A binder for this site has to cover greasy side chains that sit among charged ones. On the helices of the target, a DUF982 domain-containing protein from Rhizobium calliandrae, leucine, isoleucine and phenylalanine lie close to lysines, an arginine and several acids. The problem is to bury the first group without stranding the second. Every structure and outcome here comes from prediction, so the effects on binding are plausible estimates rather than measurements.

Target sequence: MGQQWWDHSVTIQSAKPARLVTITSTERAAEFMLFEWSGKRGGKAFKAAKQSLIDARDGKASIDAARTAFLAAAEEAGIFFRH

Starting design, a 73-residue minibinder: SSEYRRQVRENKAYKRTLVSIAFAIYRALRSGRVSGKEERSLKRRLIAVAMLLLKTELRINALQEAIAAIAAQ

Computed backbone of the complex, before any changes:
């Protein structure tokens, strides 16, 4: 299955490596949340973002909704990002 | 309920297995010893494992919320 590409990327501070990386797909956002997340993981926006990424992959939510939820999670966690 | 608690244990064990697989793939990709077709295949596998991990985490959370709701009755 191919990746769900985002029309607008997000540049975000990764914990590993400790530098800015660019997120261009739903699947890469999921990978980032699992392995490169530098902030809190238990918040409401973090949980909502995980669900929205799955829903977007399953066709139950839009790609833009998933991207928006991912950014809300980053904001909740206090992680620096540009979009 | 004992069924929900059992399912939590089973899903946590599955999660541990998936994490082990994901880190093995991640280390292989960072080793510099993989390129071309093999690298693309490992990246696809890592993405697939990441999606399974995400689903498993959501399932564990939902089960734990159900346990907490029952305990609050």
């Amino acid at each position: 299955m191919g990746q769900q590409w985002w029309d607008h990327s997000v540049t975000i501070q990764s914990a590993k490596p400790a530098r800015l990386v660019t997120i261009t797909s739903t699947e890469r956002a999921a990978e980032f949340m699992l392995f490169e997340w530098s902030g809190k993981r238990g918040g409401k926006a973090f949980k909502a973002a995980k669900q929205s990424l799955i829903d977007a992959r399953d066709g139950k939510a839009s790609i833009d909704a998933a991207r928006t939820a991912f950014l809300a999670a980053a904001e909740e966690a206090g992680i620096f990002f540009r979009h | 309920s004992s069924e929900y608690r059992r399912q939590v244990r089973e899903n946590k064990a599955y999660k541990r297995t998936l994490v082990s697989i994901a880190f093995a793939i991640y280390r292989a990709l960072r080793s510099g010893r993989v390129s071309g077709k093999e690298e693309r295949s490992l990246k696809r596998r890592l993405i697939a494992v990441a999606m399974l991990l995400l689903k498993t985490e959501l399932r564990i959370n939902a089960l734990q919320e159900a346990i907490a709701a029952i305990a609050a009755q």

At the start, the binder's first helix meets target Phe35 and Lys16, while its second lies across the target's helical face from Glu27 to Arg57. Each trial is made on, and compared with, the parent sequence, meaning the best design so far.

## Trial 1: Position 65

E65D leaves predicted binding about the same. Neither glutamate nor the shorter aspartate keeps a steady hold on the target from this part of the second helix, so there is little to gain or lose. The parent sequence stays.

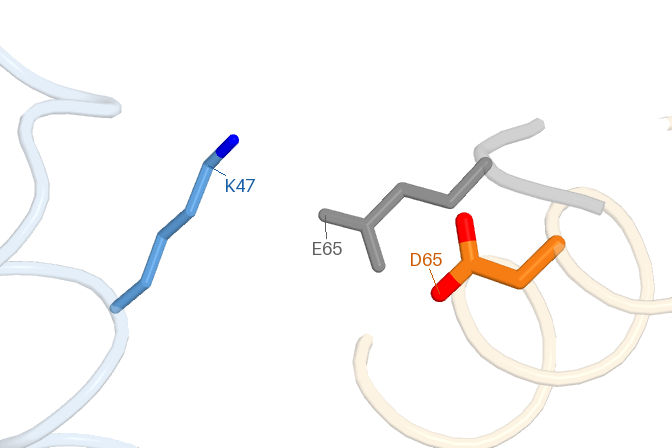
E65D near target Lys47, with the old side chain in gray, the new one in orange and target residues in blue. Throughout, dashed lines are the polar contacts of just the one model drawn; some don't hold up in repeat predictions, and the text doesn't count them.

## Trial 2: Position 54

L54E gives a far poorer predicted binder. Binder Leu54, on the second helix, nestles among target Leu34, Lys50, Leu53 and Ile54. With glutamate, the complex has no reliable predicted arrangement. Burying a charge among these mostly nonpolar groups probably costs more than the nearby lysine can repay, and leucine stays.

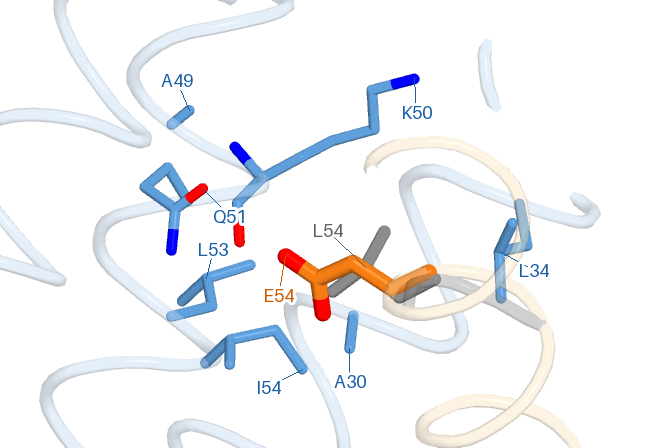
L54E laid onto the parent's pose, with target Leu34, Lys50, Leu53 and Ile54.

## Trial 3: Position 51

With M51I, the design performs much like its parent in silico. Binder Met51, on the second helix, reaches target Glu27 and Arg57, whereas the shorter, branched isoleucine reaches only Glu27. The Arg57 contact seems dispensable, but without a gain methionine remains.

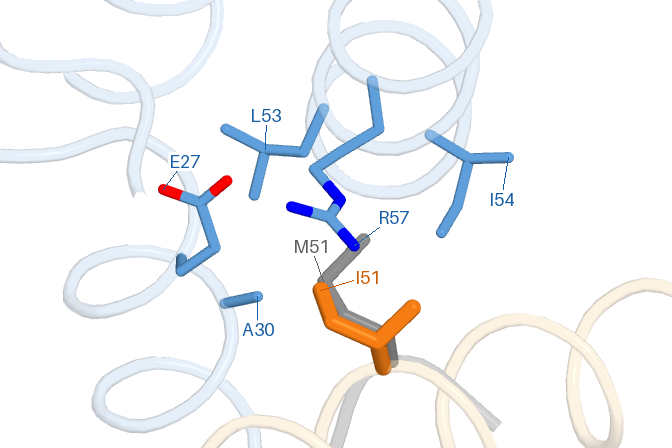
M51I with target Glu27 and Arg57.

## Trial 4: Positions 54 and 61

L54A and N61W together underperform in silico. Alanine removes most of the side chain that fills the target's nonpolar hollow, and tryptophan adds bulk where binder Asn61 has no lasting contact. The binder's placement becomes uncertain. Losing leucine is a plausible cause, though this trial cannot separate the changes. Both are dropped.

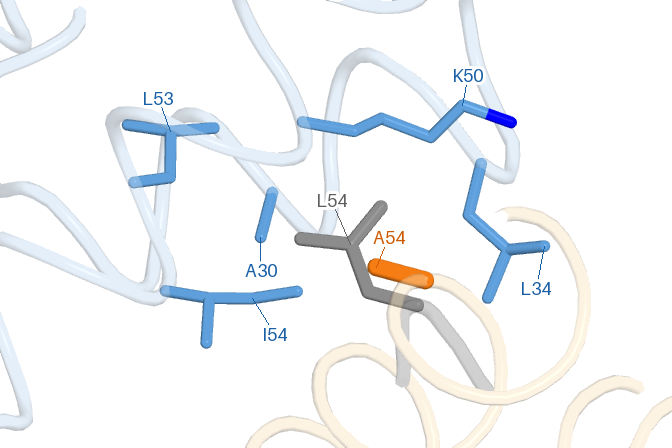
L54A, from the paired change, with target Ala30, Leu34, Lys50, Leu53 and Ile54.

## Trial 5: Position 54

The L54P variant is a much poorer predicted binder and is discarded. Leucine's contacts around target Leu34 and Leu53 give way to an unresolved docking. Proline offers less nonpolar reach and lacks the backbone NH that a helix needs, so it may disturb both the contact and the helix presenting it.

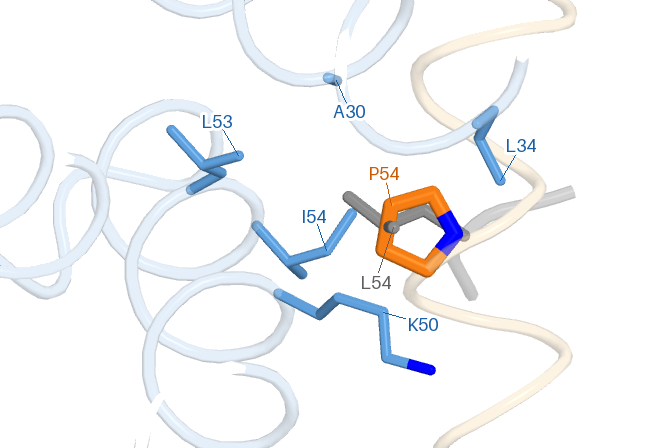
L54P laid onto the parent's pose, with target Leu34, Lys50, Leu53 and Ile54.

## Trial 6: Positions 23 and 58

Combining F23H with L58Q yields a better predicted binder. On the first helix, His23 only grazes target Phe35, which Phe23 rested against. On the second, Leu58 lay along target Lys50, Gln51 and Ile54; Gln58 keeps the Ile54 contact and hydrogen-bonds to Gln51. Binder Leu54 also gains target Ala30.

An amide plausibly suits this partly polar spot, but neither change is tested alone, so the credit is shared. Both enter the parent sequence.

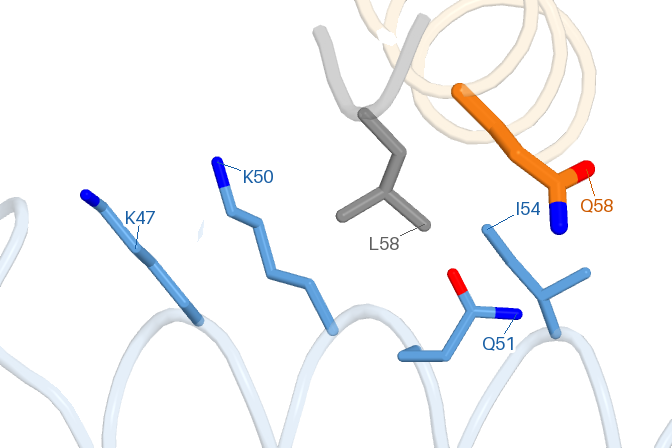
L58Q, from the paired change, with target Lys47, Lys50, Gln51 and Ile54.

## Trial 7: Position 26

Y26I outperforms the parent sequence in silico by a wide margin. Binder Tyr26, on the first helix, leans on target Lys16 and hydrogen-bonds to its backbone. Isoleucine gives up both interactions and settles against target Phe35. Covering that ring with a compact nonpolar group appears to be worth more than a hydrogen bond that water could also supply. Ile26 is carried forward.

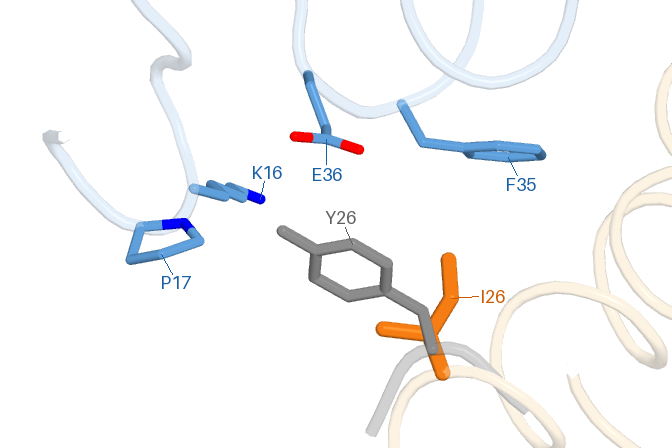
Y26I with target Lys16, Pro17, Phe35 and Glu36.

## Trial 8: Position 22

A22T makes a far poorer predicted binder. Both alanine and threonine touch target Phe35 from the first helix, so the contacts alone do not explain the loss. Threonine may crowd the ring or bury a hydroxyl, and its branching is less favorable in a helix. Ala22 is retained.

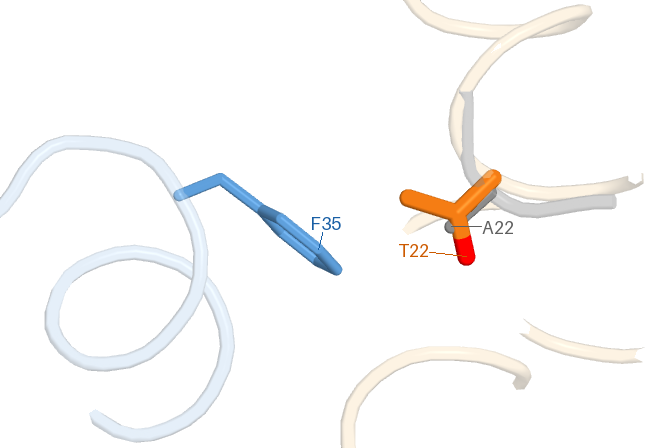
A22T with target Phe35.

## Trial 9: Position 57

In silico, E57S underperforms badly. Binder Glu57, on the second helix, forms a salt bridge with target Lys50, while the short, neutral serine finds no regular partner. This suggests that the charge pair matters, perhaps by satisfying a lysine whose stem lies against binder Leu54. Glutamate stays.

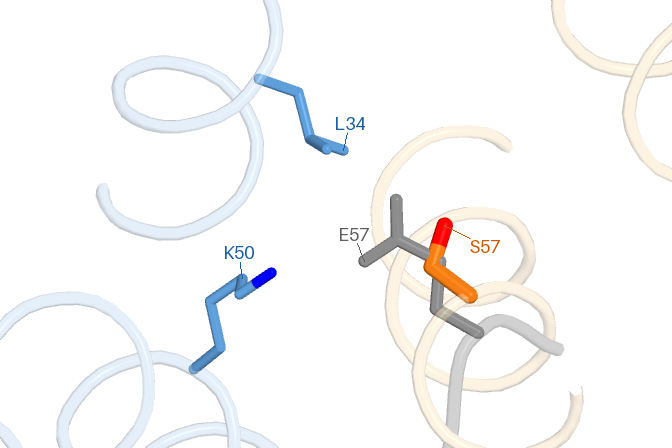
E57S with target Leu34 and Lys50.

## Trial 10: Positions 48 and 51

A48K plus M51W comes out level with the parent sequence in silico. On the second helix, Lys48 lies against target Met1, which alanine only brushed. Trp51 keeps methionine's Glu27 and Arg57 contacts and spreads onto target Met1, Thr26, Ala30, Leu53 and Ile54. Binder Ala50 also gains target Phe35.

However, binder Leu54 loses target Ala30 and Leu34, and binder Lys55 loses a salt bridge to target Asp58. The new contacts may simply be displacing old ones. Neither change is kept.

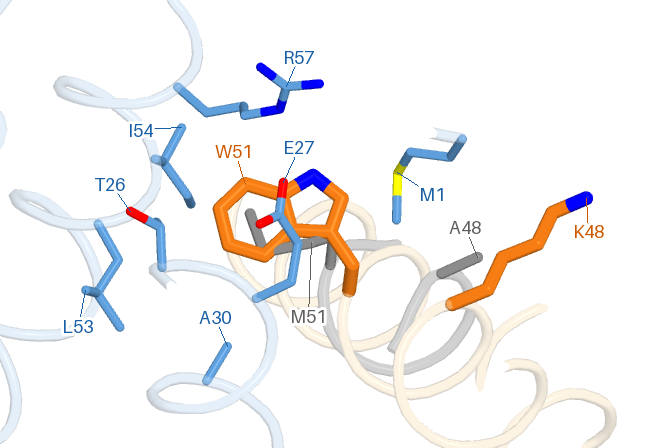
M51W and A48K with target Met1, Thr26, Glu27, Ala30, Leu53, Ile54 and Arg57.

## Trial 11: Position 54

L54F is a much poorer predicted binder than its parent. Phenylalanine keeps all of leucine's neighbors and adds target Met33, so lost contacts cannot be the reason. A rigid, flat ring may fit badly in a hollow that suits leucine's branched tip. Leu54 remains.

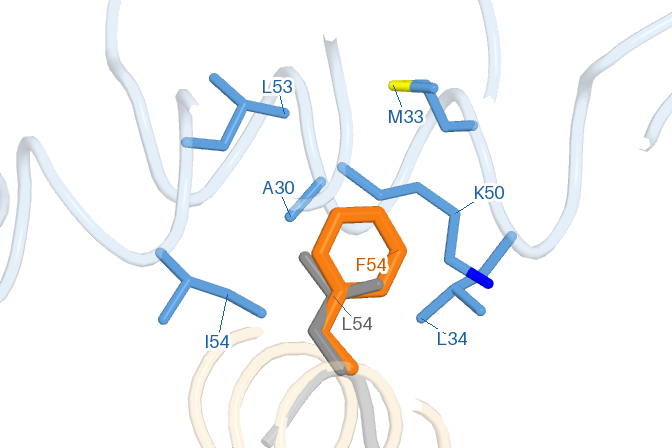
L54F with target Ala30, Met33, Leu34, Lys50, Leu53 and Ile54.

## Trial 12: Position 54

On its own, L54A underperforms sharply in silico and is set aside. Where leucine spans target Ala30, Leu34, Lys50, Leu53 and Ile54, alanine leaves the binder without a dependable placement. Alanine is comfortable in helices, so the likely problem is an unfilled hollow. Together with L54F, this suggests that size and shape both matter.

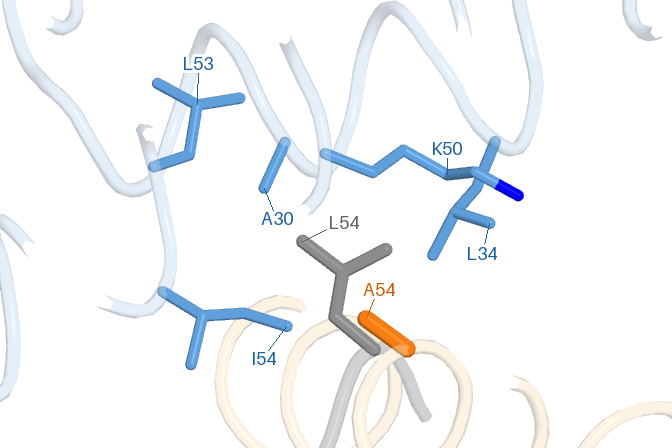
L54A with target Ala30, Leu34, Lys50, Leu53 and Ile54.

## Trial 13: Position 55

K55T makes no appreciable difference to predicted binding. Binder Lys55, on the second helix, rests on target Ile54 and pairs with Asp58. Threonine loses the salt bridge and only skims Ile54, while binder Gln58 fits more closely against target Gln51. This charge pair seems to contribute little, perhaps because water competes for it. The parent sequence is unchanged.

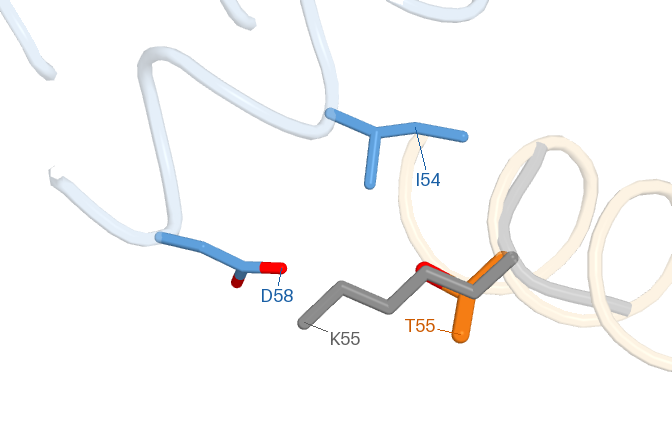
K55T with target Ile54 and Asp58.

## Trial 14: Position 58

Q58E produces a poorer predicted binder. Glutamate keeps the contact with target Ile54 but trades the hydrogen bond to Gln51 for a salt bridge with Lys50. Binder Glu57 already serves that lysine in the parent, so a neighboring acid may add repulsion for little return. Gln58 stays.

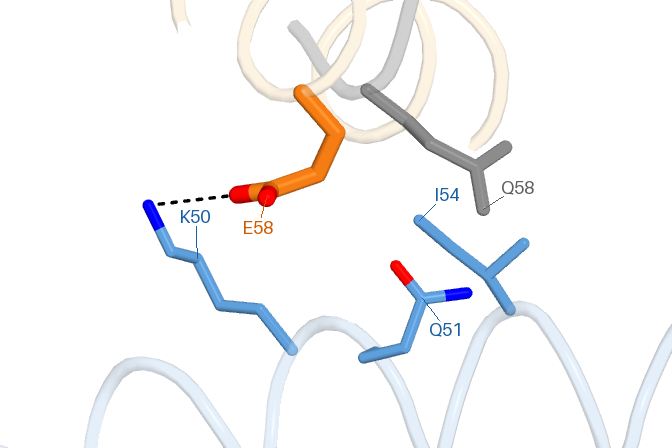
Q58E with target Lys50, Gln51 and Ile54.

## Trial 15: Positions 54 and 58

Made together, L54K and Q58S greatly underperform in silico. The parent's leucine contacts and its hydrogen bond to target Gln51 give way to a complex that cannot be modelled with confidence. Lysine would bring a charge into the nonpolar hollow beside target Lys50, and serine may be too short to reach Gln51. Either could contribute, and both are dropped.

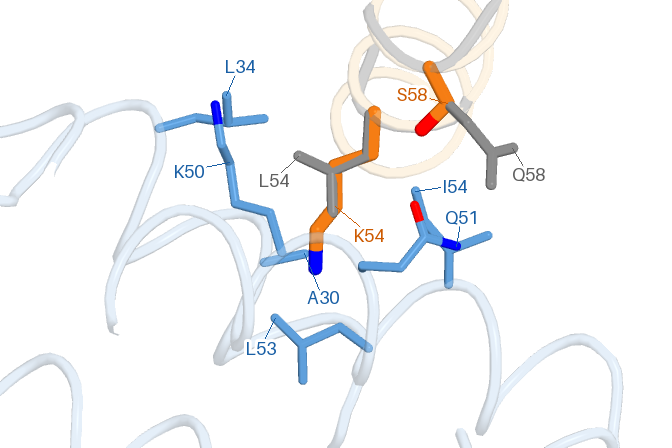
L54K and Q58S laid onto the parent's pose, with target Leu34, Lys50, Gln51, Leu53 and Ile54.

## Trial 16: Position 50

A50N gives a better predicted binder. On the second helix, Ala50 touches target Glu31, whereas asparagine lies against Leu34. Elsewhere, binder His23 closes onto target Phe35, and Gln58 leaves Ile54 to touch Lys50 and hydrogen-bond to the backbone of Lys47. Binder Leu46 and Met51 lose target Glu31 and Glu27, respectively.

Asparagine shows no hydrogen bond of its own to the target, so the benefit may come from a small reseating of the binder. Asn50 joins the parent sequence.

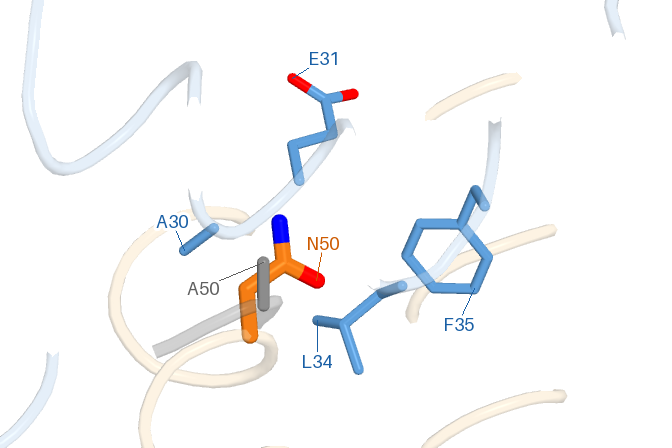
A50N with target Ala30, Glu31, Leu34 and Phe35.

## Trial 17: Position 55

Predicted binding holds steady with K55H. Histidine preserves lysine's contact with target Ile54 but not its salt bridge to Asp58. As with threonine, that pairing appears optional. With nothing gained, Lys55 remains.

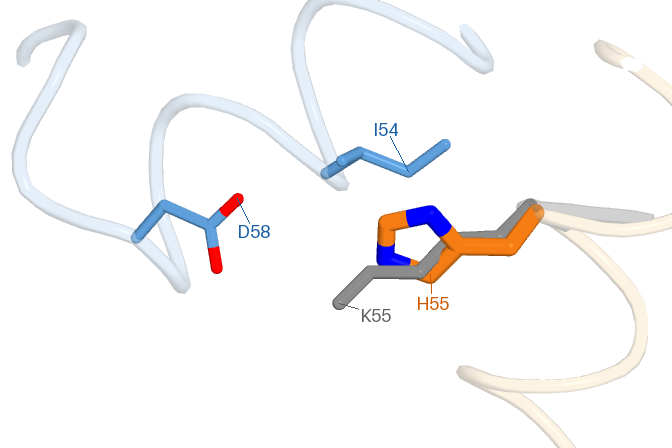
K55H with target Ile54 and Asp58.

## Trial 18: Positions 54 and 65

L54Y with E65D is a far poorer predicted binder. In the parent, Leu54 fills its hollow and Glu65 just brushes target Lys47; the variant has no trustworthy docking. E65D alone was neutral on an earlier parent and phenylalanine fared badly at position 54, so the bulky tyrosine is the likelier cause. Neither change is adopted.

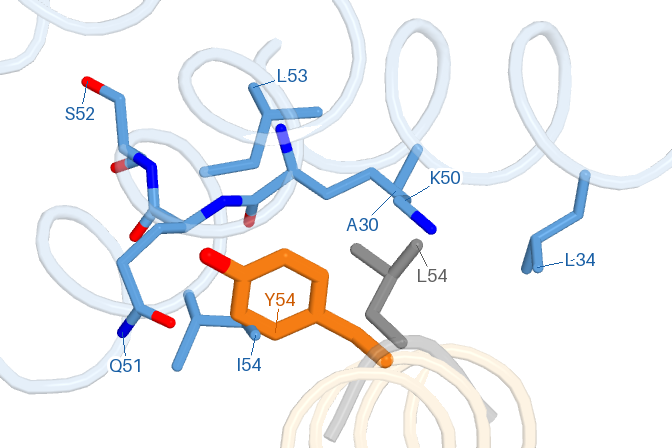
L54Y laid onto the parent's pose, with target Ala30, Leu34, Lys50, Leu53 and Ile54.

## The resulting design

The best design overall carries F23H, Y26I, A50N and L58Q. It is a far better predicted binder than the starting design, and its interface is modelled with confidence.

Final sequence: SSEYRRQVRENKAYKRTLVSIAHAIIRALRSGRVSGKEERSLKRRLIAVNMLLLKTEQRINALQEAIAAIAAQ

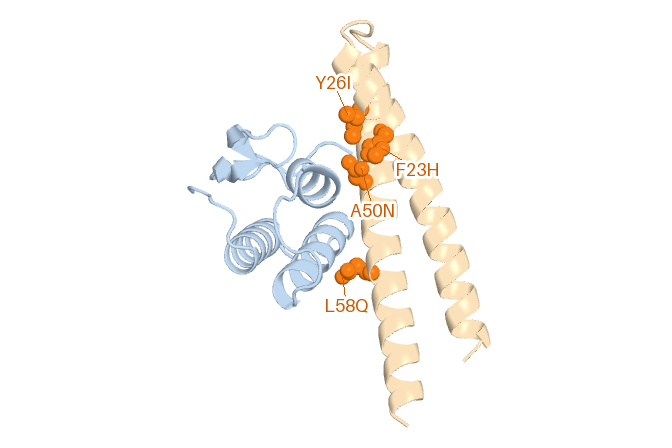
The final complex, with the target in pale blue, the binder in pale orange and the side chains that differ from the start as orange spheres.

## What this target wants

The predictions favor leucine at binder position 54, seated among target Ala30, Leu34, Lys50, Leu53 and Ile54. Beside it, they favor glutamate at 57 to pair with target Lys50, and neutral glutamine over glutamate at 58 to hydrogen-bond with Gln51 and the Lys47 backbone. Asparagine at 50 joins binder Leu53 against target Leu34.

Around target Phe35, the preferred set is a small alanine at 22 and a compact, nonpolar isoleucine at 26. Histidine at 23 accompanies them, though its separate value is unknown. Binder positions 51, 55 and 65 appear more tolerant.

The predictions argue against charges, rings, proline or a much smaller side chain at 54, against threonine at 22, and against removing the acid at 57. On this surface they favor a close fit at the nonpolar patches and well-placed polar partners alongside, while extra contacts or salt bridges alone are no promise of a gain.